# Side-chain swaps in a minibinder against a DUF6881 protein

The target is a DUF6881 domain-containing protein from Naumannella halotolerans, and the binder is an 83-residue helical miniprotein.

Target sequence: MAKANHYIRVRWIHEYEELPVELYSELDSQGWELRKVEVFAGGRSQAADAYGGAGDTRLGGEPVLPIDEIALDPQFKPEFVDRREFEDAWRCARRSVARWAS

Starting binder: MPSIEEYLEELFGLSPEEFRALIREIRRRARSPRSRRRGAEALVRRLRRRVERSEAAYRRFRPYASIVSDTSFVRQVLAILGR

Co-folded model of the target and the binder:
């Protein structure tokens, strides 16, 4: 059966201002990131795809693990999200970058 | 919850002393922000290669490595170098 993309949101619990606190990923059937949104403290977000990304945000260099394996590390709180939630985060991040680029 | 430094030490099987020595070497050799970033990038590549040679290490730390991009690893190293 052909497999559709799936979407996850990972809250990342840490103490560093320079790092995202949430990551949204659009994943293919093999777990490769197709698009990513990093959300920082204060609500700023940055998007990335195969062509690059805003700031230091980039797609991962290896497949994302199944959600239950991600959760083995207590600093990560992963969950599945639907496409609409991902697309909302994506559009928000893309609007922010376009505004600043001008 | 472990600090990012402790996490990286565990990920790569380094003692705190060994990790500090690596960080100190990068800090000593970097003469500009650009060269500091290049050093951090090189360290991240070395650390990923080390993890890839050990299935046990890879499985233990793969959740972090699969979520956190290389550029986020570099940002963590730069934050440590800025201390």

The target's site combines strand residues V10, W12, L23 and F76, helix residue I70, and loops carrying Y16, L19 and L65, along with acids such as E38, D56 and E62. Every structure and binding change here was computed, not measured. Each candidate was built on the current lead, initially the starting binder.

## 1. R48->I/A65->Y/R75->L

Binder R48 formed a salt bridge with target E62, which binder A65 grazed. Binder R75 lay against target L19 and D56 and paired with E38. The swaps were expected to lower affinity. No reliable pose emerged, so the lost charges and added bulk could not be judged separately.

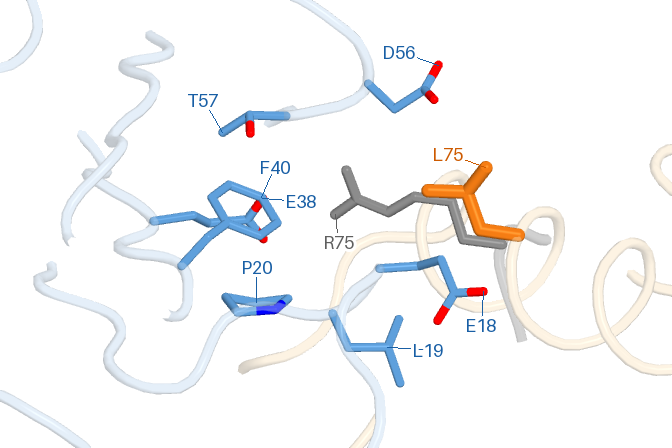
R75->L near target L19, E38 and D56, with the old side chain gray, the new one orange and target residues blue. Each close-up shows one of several predicted models, with close polar atoms joined by dashes; a bond that most other predictions lack is treated as absent in the text.

## 2. S66->R

Binder S66 sat against target V64 and L65. Predicted binding deteriorated after this swap. The model could not place the binder confidently, perhaps because arginine was too large for this spot.

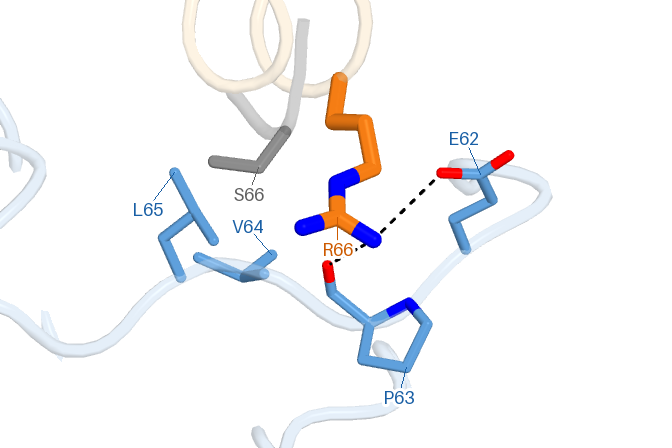
S66->R beside target V64 and L65.

## 3. I4->R/R75->T/R83->A

Binder I4 and R83 both touched target Y16, while R75 reached target L19, E38 and D56. Here's what the trio did to predicted affinity: it left it about unchanged, so the lead stayed. Binder R4 and A83 had no stable partners, and T75 touched target E18. The contacts did not explain why these losses were tolerated.

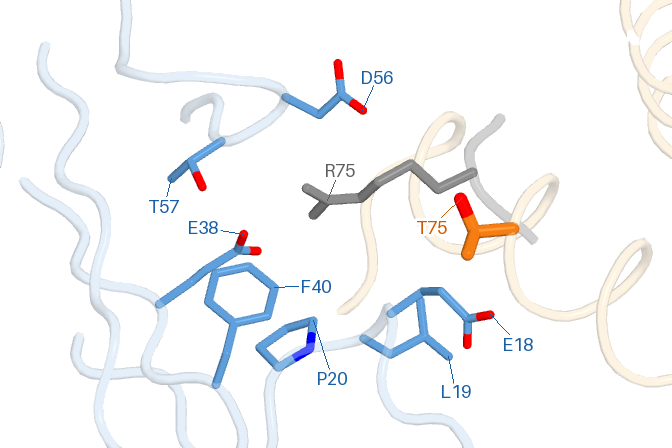
R75->T near target E18, L19 and E38.

## 4. A65->V/V68->F/R75->F

Binder A65 brushed target E62, V68 rested on target W12 and F76, and R75 bridged to target E38. This combination was likely a setback. It gave no trustworthy pose; crowding was plausible, but no single swap could be blamed.

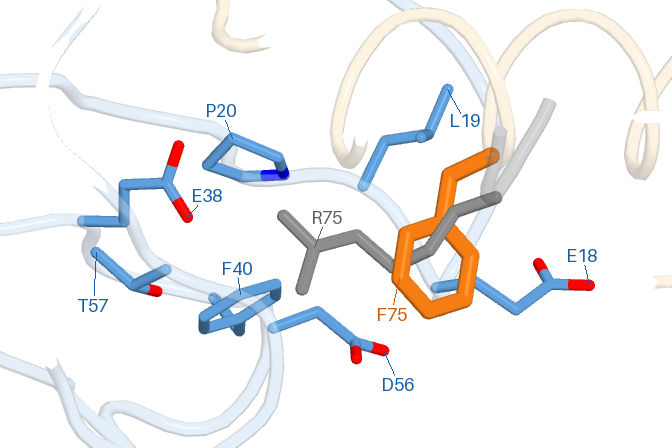
R75->F near target L19, E38 and D56.

## 5. S3->M/Y64->F/Q76->M

Binder S3 had no stable partner, Y64 lay on target W12 and F76, and Q76 met target W12 and L19. These swaps were expected to raise affinity greatly, and the candidate became the current lead.

Binder F64 and M76 kept the same partners, and M3 stayed free. Removing a hydroxyl and an amide probably suited the greasy surface around target W12, since burying unpaired polar groups is costly. The individual contributions remained unknown.

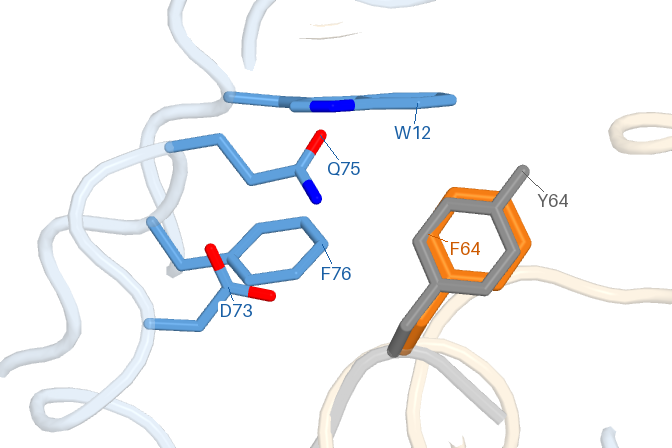
Y64->F beside target W12 and F76.

## 6. R62->K/R75->P

Binder R62 leaned on target L65. Binder R75 now touched target L19 and F40 and paired with E38 and D56. Modelled binding weakened. Binder K62 scarcely reached target L65, and P75 retained only target D56. Proline may also have distorted its helix, though either swap could have contributed.

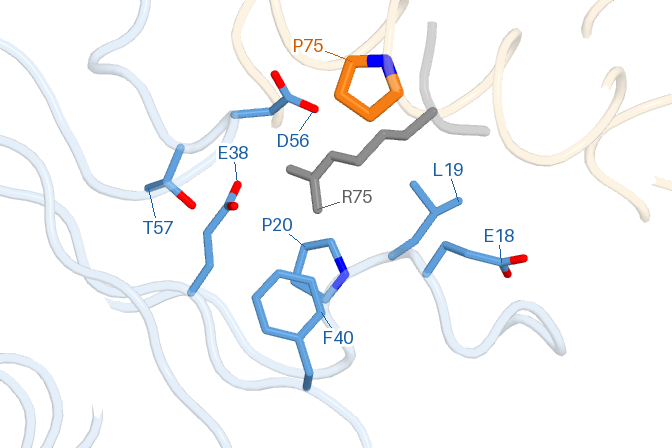
R75->P near target L19, E38, F40 and D56.

## 7. A65->K

Binder A65 only skimmed target E62. The swap kept predicted affinity about level and was not adopted. Lysine formed a salt bridge with target E62, but binder S66, I67 and R83 each lost a contact, possibly cancelling the gain.

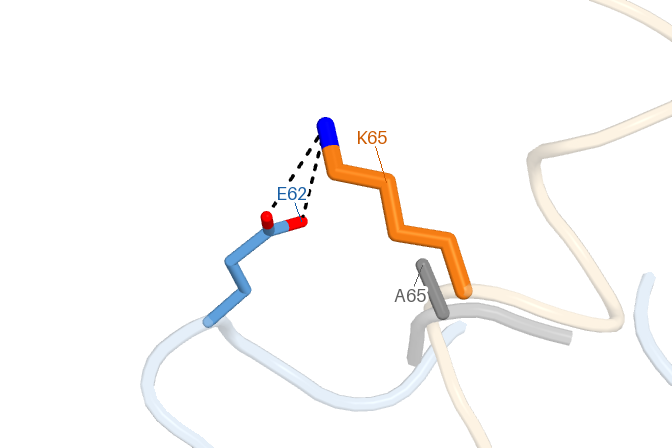
A65->K beside target E62.

## 8. I4->L

Binder I4 nestled against target W12, H14 and Y16. The swap was likely an improvement, and this became the current lead. Leucine kept target H14 and Y16 but lost W12, so extra contact was not the reason. Its greater preference for helices may have helped.

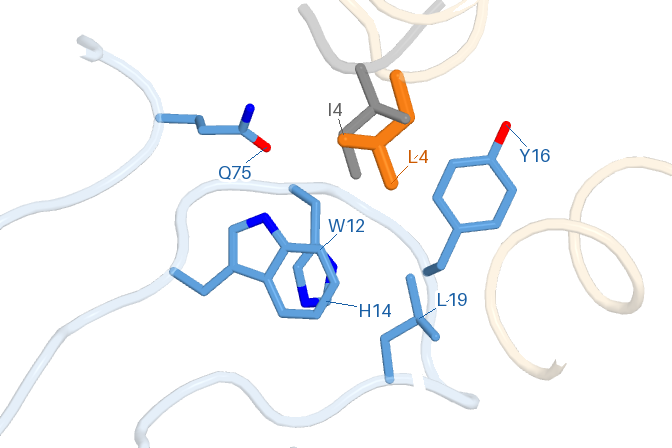
I4->L near target W12, H14 and Y16.

## 9. M3->S/S66->R

Binder M3 had no regular partner, while S66 touched target V64 and L65 and hydrogen-bonded to the L65 backbone. The pair was expected to reduce affinity.

Binder S3 grazed target Y16. Binder R66 gained a salt bridge with target E62 and bonded to the target's P63 backbone instead, while binder L4, R60 and R62 lost contacts. Arginine may have shifted the binder, although the reversion at position 3 clouded the comparison.

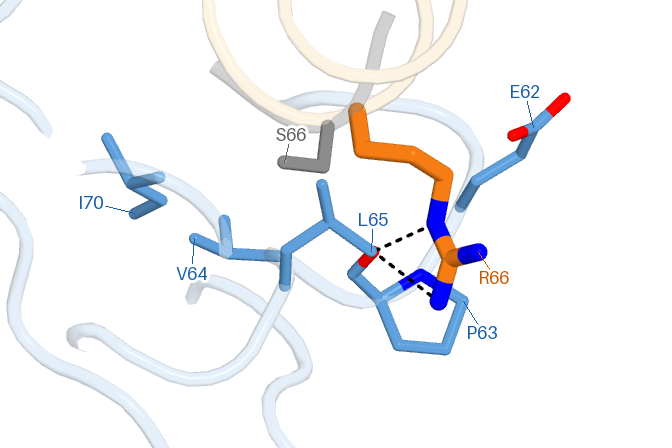
S66->R near target E62, P63, V64 and L65.

## 10. Y7->L

Binder Y7 made only glancing contact with target D73 and Q75. Predicted binding deteriorated sharply. Leucine had no lasting target contact, and binder P63 and I80 lost their hold on target D73 and Y16, respectively. The tyrosine may have supported the binder's shape in ways its light contacts did not reveal.

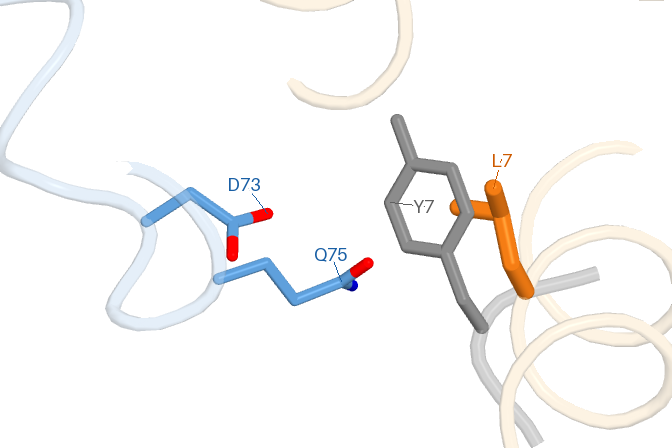
Y7->L near target D73 and Q75.

## 11. E5->L/R62->F/F64->M

Binder E5 hydrogen-bonded to target Y16, R62 touched target L65 and paired with E69, and F64 lay on target W12 and F76. Together, the swaps cut predicted affinity steeply.

Binder L5 hardly reached target Y16, F62 spread over target E62, P63 and L65, and M64 kept the ring's partners. A hydrogen bond, a salt bridge and aromatic packing went at once, and any could have mattered.

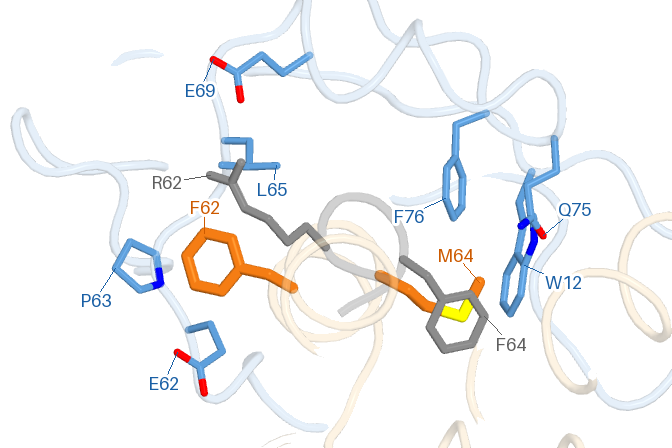
R62->F and F64->M near target W12, L65, E69 and F76.

## 12. R83->A

Binder R83 rested on target Y16 and hydrogen-bonded to the target's E15 backbone. The swap was likely a setback. Alanine reached neither, and binder A79 lost target E18, suggesting that arginine secured this end of the helix. Candidate 3 had tolerated the same swap alongside others, so its value seemed to depend on context.

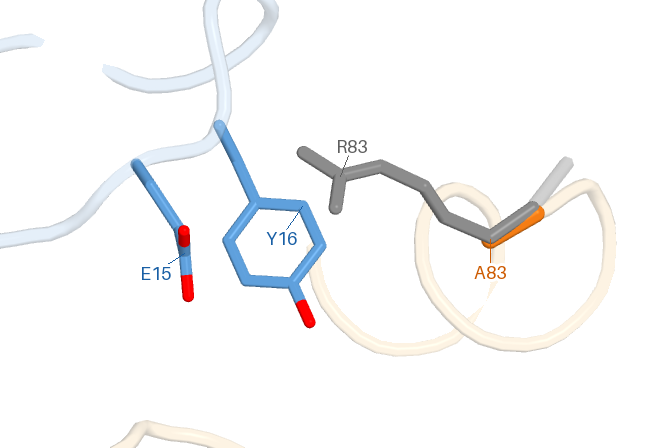
R83->A near target E15 and Y16.

## 13. P2->M/I67->V

Binder P2 had no stable partner. Binder I67 sat among target V10, L23, I70 and F76, with its backbone bonded to target K36. The pair was expected to raise affinity and became the current lead.

Binder M2 stayed free, and V67 kept all those contacts. The smaller side chain may have fitted the hydrophobic pocket more comfortably, but neither swap was tested alone.

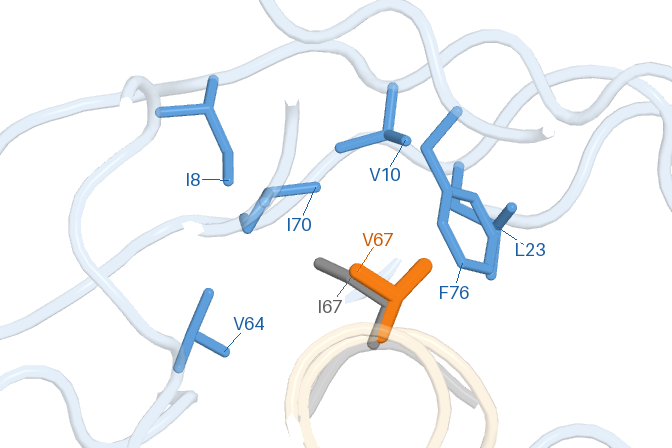
I67->V among target V10, L23, I70 and F76.

## 14. L11->Q

Binder L11 had no consistent contact with the target. Computed binding declined after the swap. Glutamine made no contact either, but binder F64 lost target W12 and V67 lost its bond to target K36. Leucine probably helped pack the binder's helices, positioning the interface from behind.

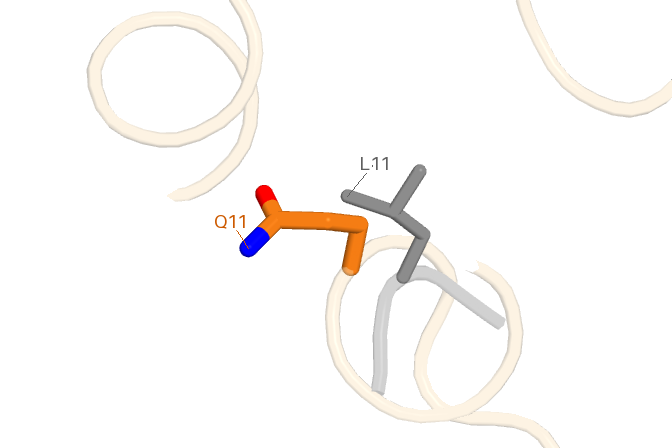
L11->Q, with no target residue close enough to draw.

## 15. S66->R

Binder S66 still touched target V64 and L65 and bonded to the L65 backbone. On this lead, the swap lowered predicted affinity severely.

Arginine touched target E62 and L65 and bonded to the target's P63 backbone, while binder L4, E5 and P63 lost contacts. Together with candidates 2 and 9, this suggested that a small side chain let the helix sit properly against the target loop.

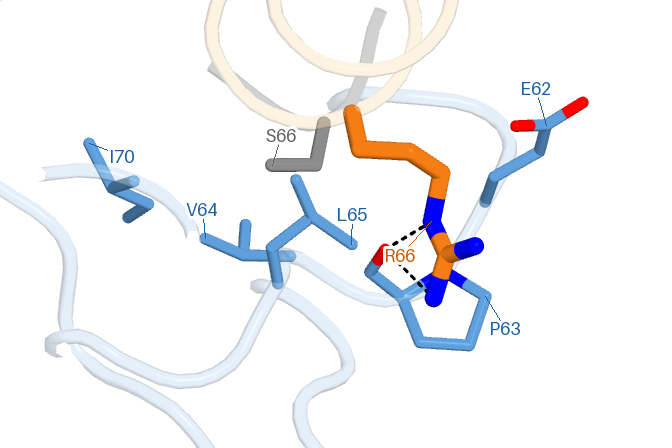
S66->R near target P63, V64 and L65.

## 16. T71->E

Binder T71 touched target D56 and R58 and hydrogen-bonded to the D56 backbone. The swap was likely a wash, and the lead stood. Glutamate kept both neighbors but lost the hydrogen bond. With an acid and a base nearby, its charge may have brought little net benefit.

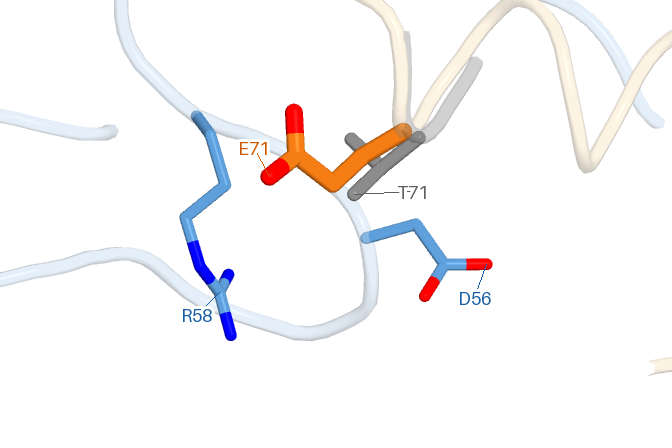
T71->E beside target D56 and R58.

## 17. M3->S/S72->K

Binder M3 lightly touched target E15, and S72 hydrogen-bonded to target E38. The pair was expected to lower affinity substantially.

Binder S3 brushed target Y16. Binder K72 paired with target E38, bonded to the target's D56 backbone and touched target W12, L19 and P20. Binder L4, E5 and P63 lost the same contacts as in candidate 15, hinting at another displacement by a long side chain, though lysine's effect was not isolated.

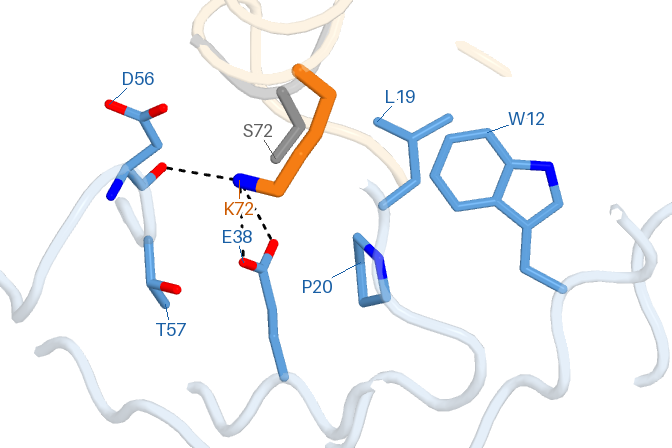
S72->K near target W12, L19, E38 and D56.

## What the target wants

Candidate 13 was the best overall, carrying P2->M/S3->M/I4->L/Y64->F/I67->V/Q76->M. Its interface was confidently modelled, and its predicted binding was far better than the starting binder's.

Final binder: MMMLEEYLEELFGLSPEEFRALIREIRRRARSPRSRRRGAEALVRRLRRRVERSEAAYRRFRPFASVVSDTSFVRMVLAILGR

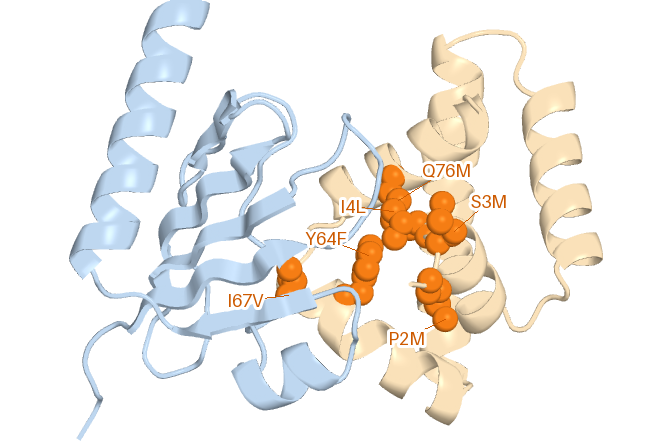
The final complex, with the target pale blue, the binder pale orange and side chains that differ from the start as orange spheres.

The predictions favor a nonpolar center: binder F64 and V68 on target W12 and F76, V67 in the target's V10/L23/I70/F76 pocket, and M76 against target W12 and L19. Around target Y16, they favor leucine at binder position 4 and the long, hydrogen-bonding R83.

They also favor keeping small, polar binder S66 and, less certainly, S72, along with Y7 and L11 as likely structural supports. Binder R62 and R75 complement target acids, though neither was tested alone, while positions 65 and 71 tolerated lysine and glutamate, respectively. The main thing to avoid is a long side chain in a tight spot, especially binder position 66. No candidate that introduced a residue forming a new salt bridge improved predicted binding.